The target was a single-stranded DNA-binding protein from Streptomycetaceae.

Target sequence: MHDTRVTLVGHVATQIDFKETPSGPSARFRFAVTPRYFDRKSQAWADAPTSFYTVWAHRTLAVNLAGSVSVGEPLVVHGRLRVREGPPDAEGNRWFSADIDAITIGHDLSRGTAAFRRVVRTDTPLMATQKAAVV

Starting binder sequence: NISINLIKEMVKFLKREGEDIAELVKRFLKQGQIYELIEVLYKEIKISEETVKELKKLFSNKEYEKGIELIKKAWKNQ

A model of the two together, with the target as the first chain:
Amino acid sequence: MHDTRVTLVGHVATQIDFKETPSGPSARFRFAVTPRYFDRKSQAWADAPTSFYTVWAHRTLAVNLAGSVSVGEPLVVHGRLRVREGPPDAEGNRWFSADIDAITIGHDLSRGTAAFRRVVRTDTPLMATQKAAVV
Amino acid sequence: NISINLIKEMVKFLKREGEDIAELVKRFLKQGQIYELIEVLYKEIKISEETVKELKKLFSNKEYEKGIELIKKAWKNQ
Repeated sequence: MHDTRVTLVGHVATQIDFKETPSGPSARFRFAVTPRYFDRKSQAWADAPTSFYTVWAHRTLAVNLAGSVSVGEPLVVHGRLRVREGPPDAEGNRWFSADIDAITIGHDLSRGTAAFRRVVRTDTPLMATQKAAVV
Repeated sequence: NISINLIKEMVKFLKREGEDIAELVKRFLKQGQIYELIEVLYKEIKISEETVKELKKLFSNKEYEKGIELIKKAWKNQ
């Protein structure tokens, strides 16, 4: 096993971009991680620079995510890290993207509460549902 | 609550990426951090002092939809 597994704690930075694709449901969002460190000079905790990741979710996880999570919400994301590099532009510059293929996503309950709803199978075409609230 | 530094980083990120700010505004209004967001918009996005004063008036008077629309307008103009 040679994939890079990570667990990230942070906040949703954008709306969830949900799409039905030929290979199934897909969801994407940007995720902001601001690490904390203890600064011995000030004897206080401080913020390190914020890193932004692109988080991808598929199939059932994508559907549940889109129905449960909104911008600004605190999450724990566990998944596989991929670092992508784009081709050089006309000036020779390249972009990089830190992408997470999510395995599991949950609300960070150290930052608030969440209401759990068990997903049930249904053969009916439509059911009225609301996203779980976190505040 | 979300720290002022994280608010700043999220706002700068959304602007750089060309994203709409409306959902972030609604979130910060709901969680009681709209004035921190307004301060960040002033300092980082350079909305005018007149816009800041109007936004504070609108939100203090609970005219939330007008405040959201004014932020959206100012966001597009920068």

All structures here, and all gains, losses and neutral effects, were computed rather than measured.

Variant with L to V at position 6, E to D at position 17 and L to M at position 24: probably a worse binder than the starting design. In the binder's first helix, L6 had rested on target H11 and E17 had formed a salt bridge with target R30, while L24 in the second helix grazed target V71. The shorter valine and aspartate may have fallen short of their partners, but no reliable binding pose emerged to show this. The starting design remained the current lead.

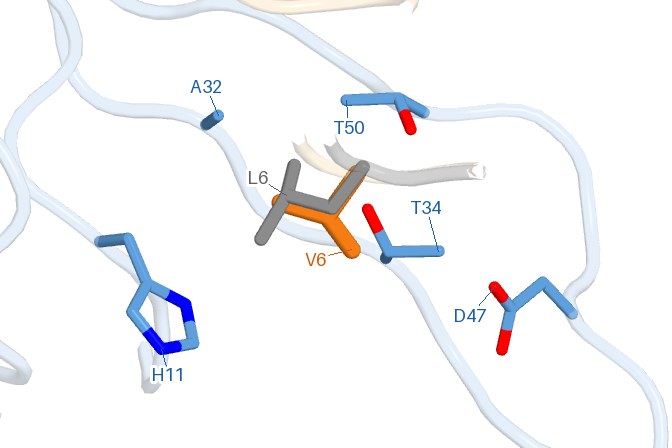
L to V at position 6 near target H11, T34 and T50, with the old side chain in gray, the new one in orange and target residues in blue. These views use one predicted model apiece and draw its polar contacts as dashes; only those that persist from model to model count as bonds in the text.

The next variant had F to R at position 13 and R to E at position 27. Predicted verdict: destabilizing for binding. Binder F13, in the first helix, had lain against target R30 and F52, and binder R27, in the second, had paired with target E73. Both changes put like charges near each other, a possible cost, although the complex was too uncertain to inspect.

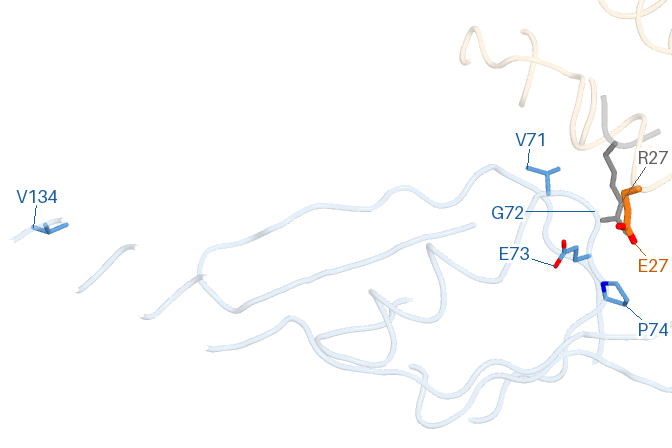
R to E at position 27, with target V71, G72 and E73.

I to V at position 2 and F to D at position 13 — predicted call: worse. Binder I2, in a loop at the start of the chain, had covered target H11 and G72. Valine offered less nonpolar surface, and aspartate was a small, charged substitute for a ring lying on target F52. No dependable pose showed which change mattered.

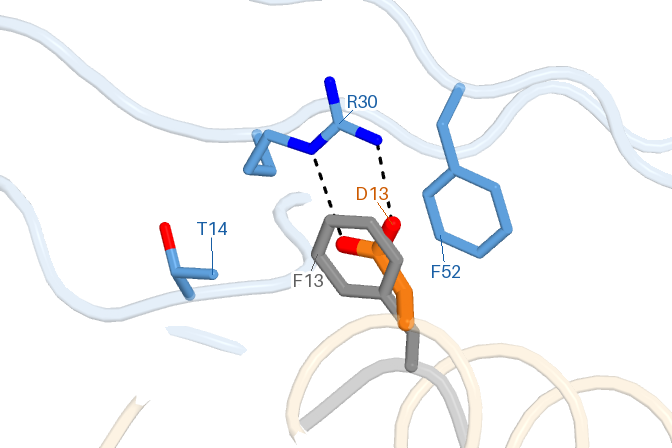
F to D at position 13, with target T14, R30 and F52.

Variant with I to L at position 2, F to V at position 13 and R to Y at position 27: probably a worse binder. Valine kept position 13 nonpolar but had little reach, and tyrosine could not reproduce the salt bridge to target E73. The variant could not be placed confidently on the target, so these explanations stayed tentative.

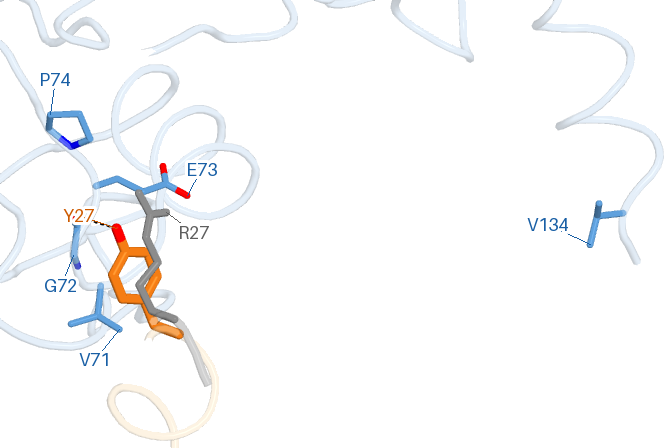
R to Y at position 27, with target V71, G72 and E73.

The changes were F to Y at position 13 and E to D at position 17. Computed verdict: destabilizing for binding. Both were chemically conservative, adding a hydroxyl to the ring and shortening the acid by one carbon. However, both affected residues that had contacted target R30, and no trustworthy pose resulted. The current lead stood.

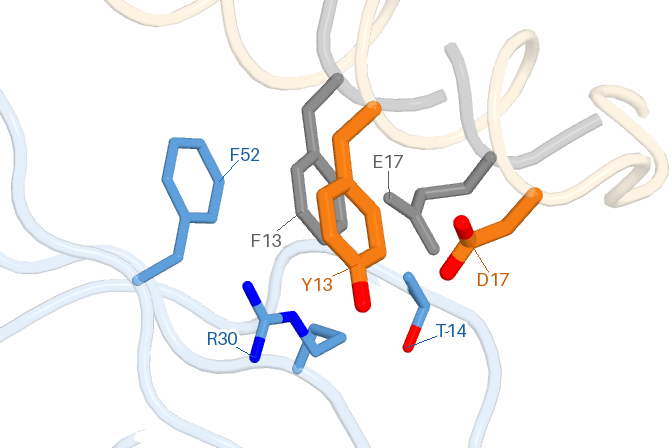
F to Y at position 13 and E to D at position 17, with target T14, R30 and F52.

F to P at position 13 and R to E at position 27 — predicted call: worse. Proline lacks a backbone amide hydrogen and may have distorted the first helix, besides removing the ring from target R30 and F52. Glutamate gave up the charge pairing with target E73. Again, the binder's placement was unresolved.

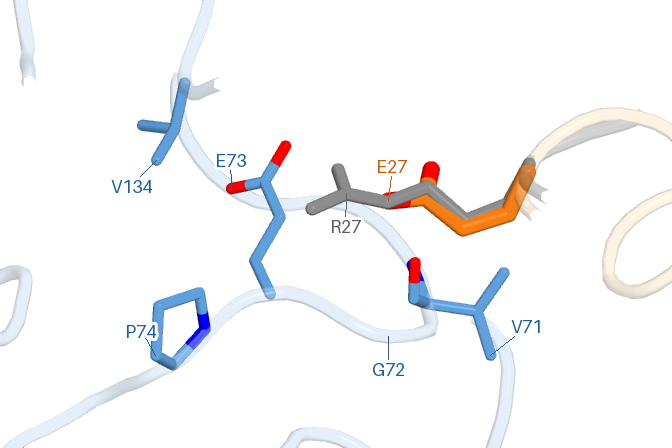
R to E at position 27, with the variant overlaid on the earlier design's pose beside target V71, G72 and E73.

Variant with L to I at position 6 and F to H at position 13: probably a worse binder. Isoleucine moved the branch point of the side chain facing target H11, and histidine offered target F52 a smaller, more polar ring. Either could have loosened the fit, but there was no credible pose to check.

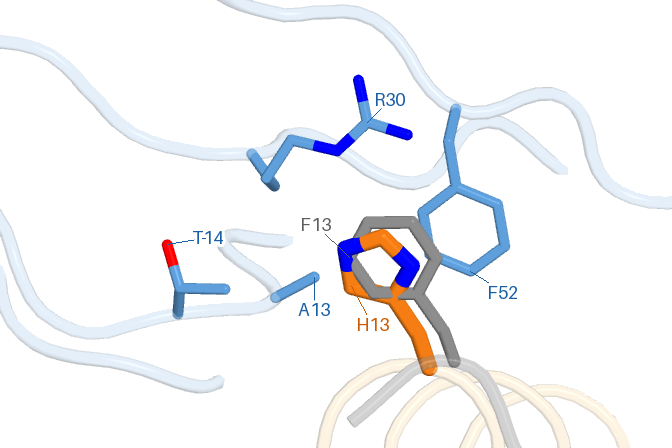
F to H at position 13, with target A13, T14, R30 and F52.

This variant had E to A at position 9 and F to M at position 13. Predicted verdict: strongly stabilizing for binding. Binder A9, in the first helix, kept the contacts with target T50 and F52 that glutamate had made. Binder M13 stayed on target F52 and exchanged target R30 for A13. Removing a charge beside an aromatic ring and supplying a flexible nonpolar chain plausibly improved the fit, though the two effects were not separated. Both changes were carried forward as the current lead.

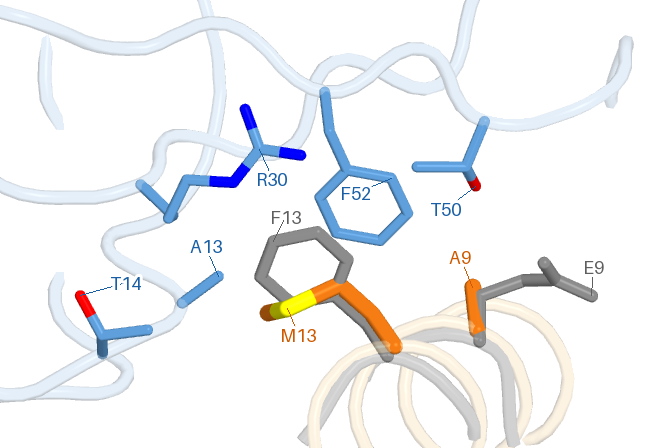
E to A at position 9 and F to M at position 13, with target A13, R30, T50 and F52.

I to L at position 2, A to E at position 9 and E to D at position 17 — predicted call: worse. Binder L2 retained target H11 but lost G72, and D17 only brushed target R30, without the salt bridge. The restored E9 touched the same target T50 and F52 as alanine. Lost contacts and the returning charge were both possible causes, and none of the changes was kept.

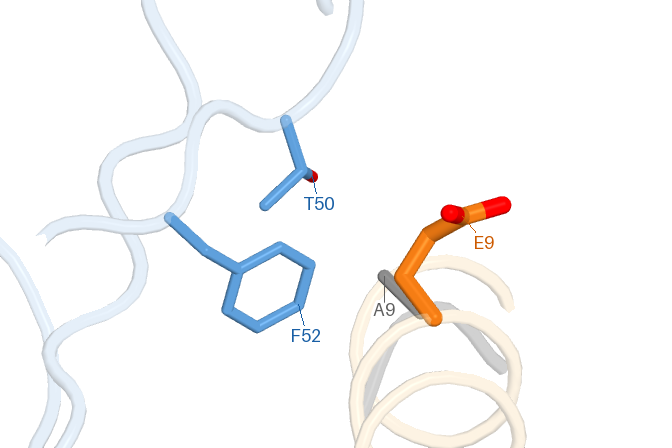
A to E at position 9, with target T50 and F52.

Variant with E to R at position 23 and R to K at position 27: probably a far worse binder. In the current lead's second helix, E23 had lain against target Q15, while R27 had contacted target V71 and G72 and paired with E73. Lysine preserved the charge at position 27, whereas arginine reversed it at position 23 and added bulk. With no reliable pose, the loss could not be traced to either.

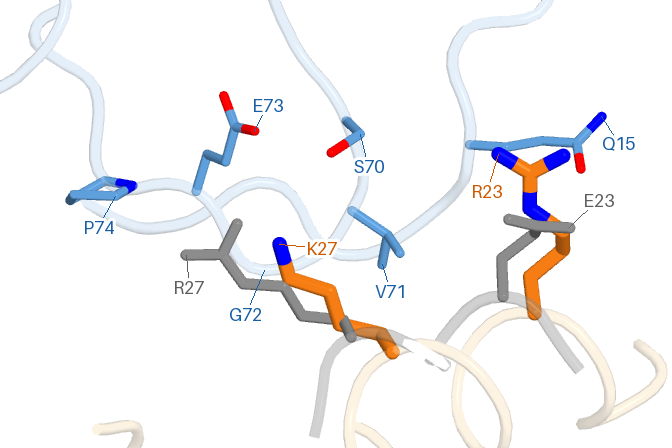
E to R at position 23 and R to K at position 27, with target Q15, V71, G72 and E73.

The changes were M to E at position 13 and L to V at position 24. Computed verdict: strongly destabilizing for binding. Binder E13 kept target F52, left target A13 and formed a salt bridge with target R30, and binder V24 settled on target V71. Binder L14 and E19 gained contact with target T14, and binder E17 paired with target R28, while binder R27 lost target V71. These mostly added contacts did not explain the decline. One inference was that holding a carboxylate against target F52 cost more than the salt bridge returned.

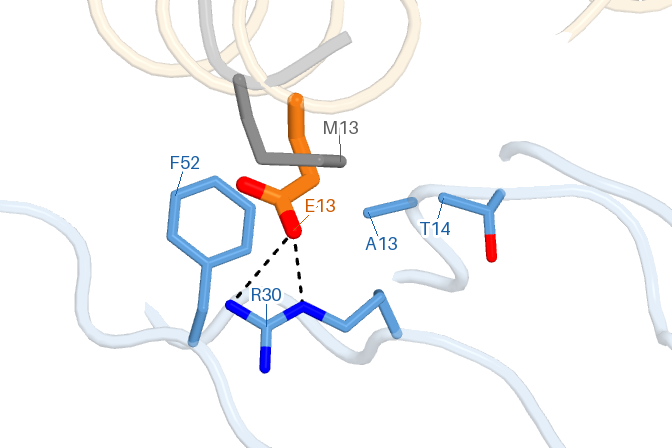
M to E at position 13, with target A13, T14, R30 and F52.

L to V at position 14 and E to R at position 23 — predicted call: far worse. Binder L14, in the first helix, had only skimmed target A13 and T14, and valine had still less reach. No dependable pose was found. Arginine at position 23 had now appeared in two large losses, suggesting a poor match beside target Q15, though it was never tested alone.

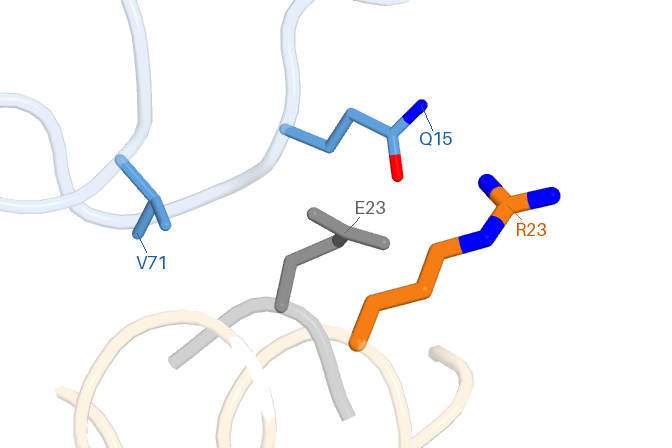
E to R at position 23, with target Q15 and V71.

Variant with L to W at position 14, R to D at position 27 and Q to F at position 31: probably a better binder. Binder W14 made a hydrogen bond to the backbone of target A13, which leucine's side chain could not do. In the second helix, F31 lay on target G72, where glutamine had made no lasting contact; glycine's lack of a side chain can let a ring approach the backbone. Binder D27 kept target V71 but gave up G72 and the E73 salt bridge, which thus appeared dispensable in this setting. Binder M13 also gained target R30, and binder E19 gained target T14. All three changes entered the current lead and shared the credit.

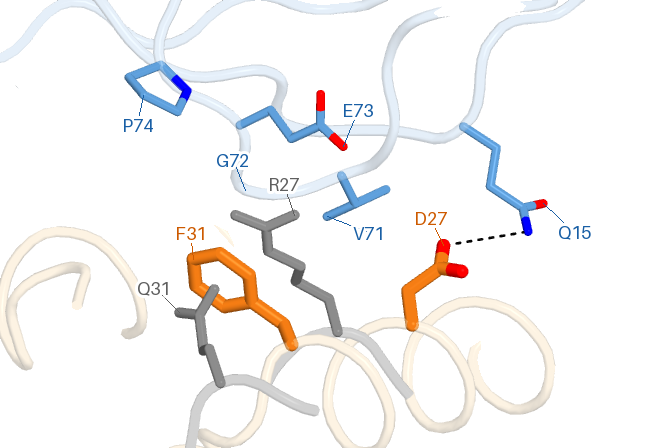
R to D at position 27 and Q to F at position 31, with target V71, G72 and E73.

The next variant had I to L at position 2 and D to E at position 27. Predicted verdict: stabilizing for binding. Binder L2 reached both target H11 and G72, where isoleucine in the current lead had touched only H11. Binder E27 stayed on target V71, perhaps helped by its extra methylene and by glutamate's greater preference for helices. Both residues had appeared in losing variants, so their value may have depended on the accompanying changes. This variant became the current lead.

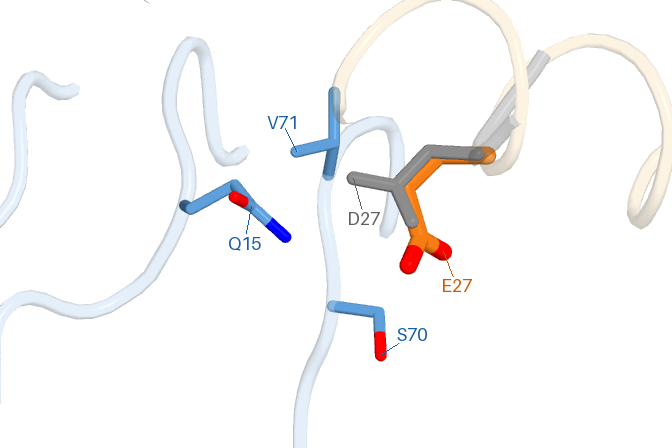
D to E at position 27, with target Q15, S70 and V71.

F to M at position 28 and L to K at position 70 — predicted call: far worse. Binder F28, in the second helix, had grazed target V71, and methionine lost that touch. Position 70, in the fifth helix, had no persistent target contact before or after. Binder M13 lost target T14 and R30 and binder E19 lost target T14, although binder N5 gained a hydrogen bond to target D47 and binder W14 gained target T14. These distant shifts suggested that the changes had disturbed the binder's own packing.

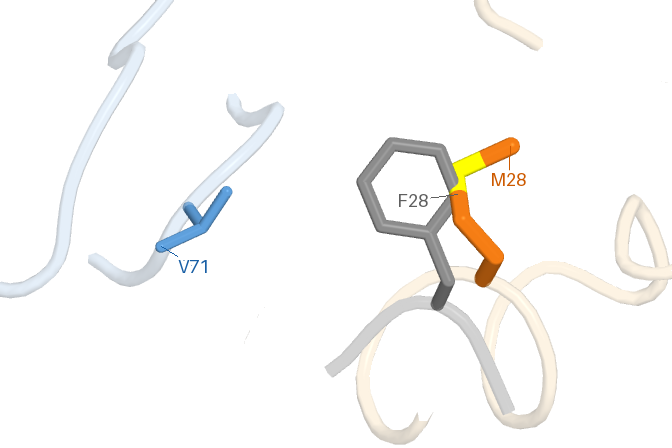
F to M at position 28, with target V71.

Variant with E to D at position 17, E to V at position 27 and F to K at position 31: probably a far worse binder. Binder D17 again lost the salt bridge to target R30. Binder V27 stayed on target V71, but K31 made only glancing contact with target G72, where the ring had sat. Binder E19 lost target T14 and binder L24 lost target V71. New contacts from binder N5 to target D47 and from binder W14 to target T14 apparently did not compensate, and the current lead stood.

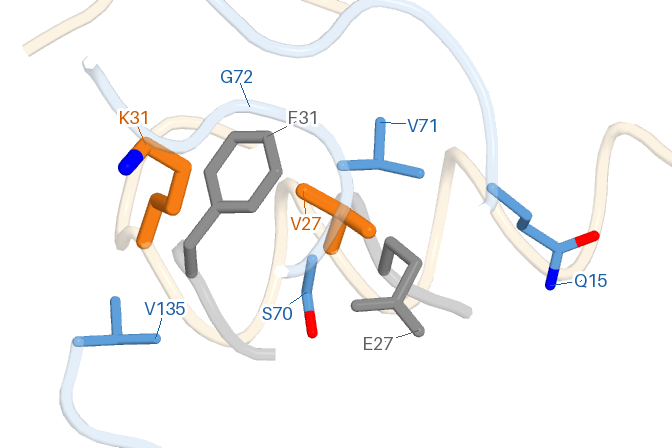
E to V at position 27 and F to K at position 31, with target Q15, S70, V71 and G72.

The best design overall differed from the start by L2, A9, M13, W14, E27 and F31. It was predicted to bind far better, with a confidently modelled interface.

Final binder sequence: NLSINLIKAMVKMWKREGEDIAELVKEFLKFGQIYELIEVLYKEIKISEETVKELKKLFSNKEYEKGIELIKKAWKNQ

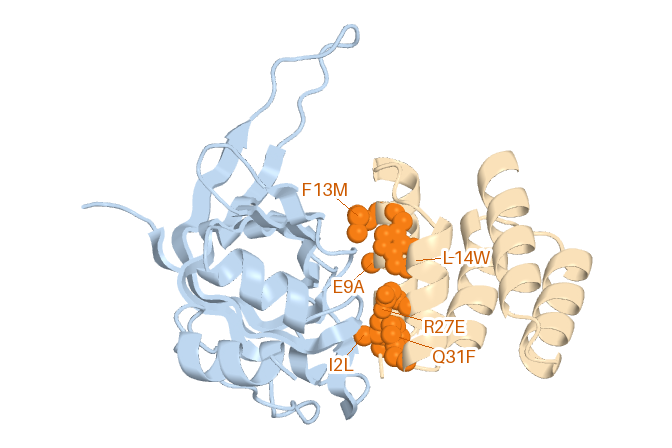
The whole final complex, with the target in pale blue, the binder in pale orange and side chains that differ from the start as orange spheres.

The predictions favored nonpolar cover for the target's strands and adjoining loops, with a few well-placed polar partners. Binder L2 and L6 covered target H11, a small A9 faced target T50 and F52, M10 met target A13, and a flexible M13 spanned target A13, T14, R30 and F52. Binder W14 supplied a hydrogen bond to the target A13 backbone, and E17 had the length to pair with target R30, although binder R16 left a like charge nearby. Binder E19 and E23 lay against target T14 and Q15, L24 and E27 met target V71, and the ring of F31 joined L2 on target G72.

The predictions disfavored variants with a charge or proline at position 13, aspartate at 17, arginine at 23, lysine at 31, or the paired replacement of F28 and L70. Every change came with others, so these preferences were strongest as evidence about combinations, and an added salt bridge or hydrogen bond did not ensure better predicted binding.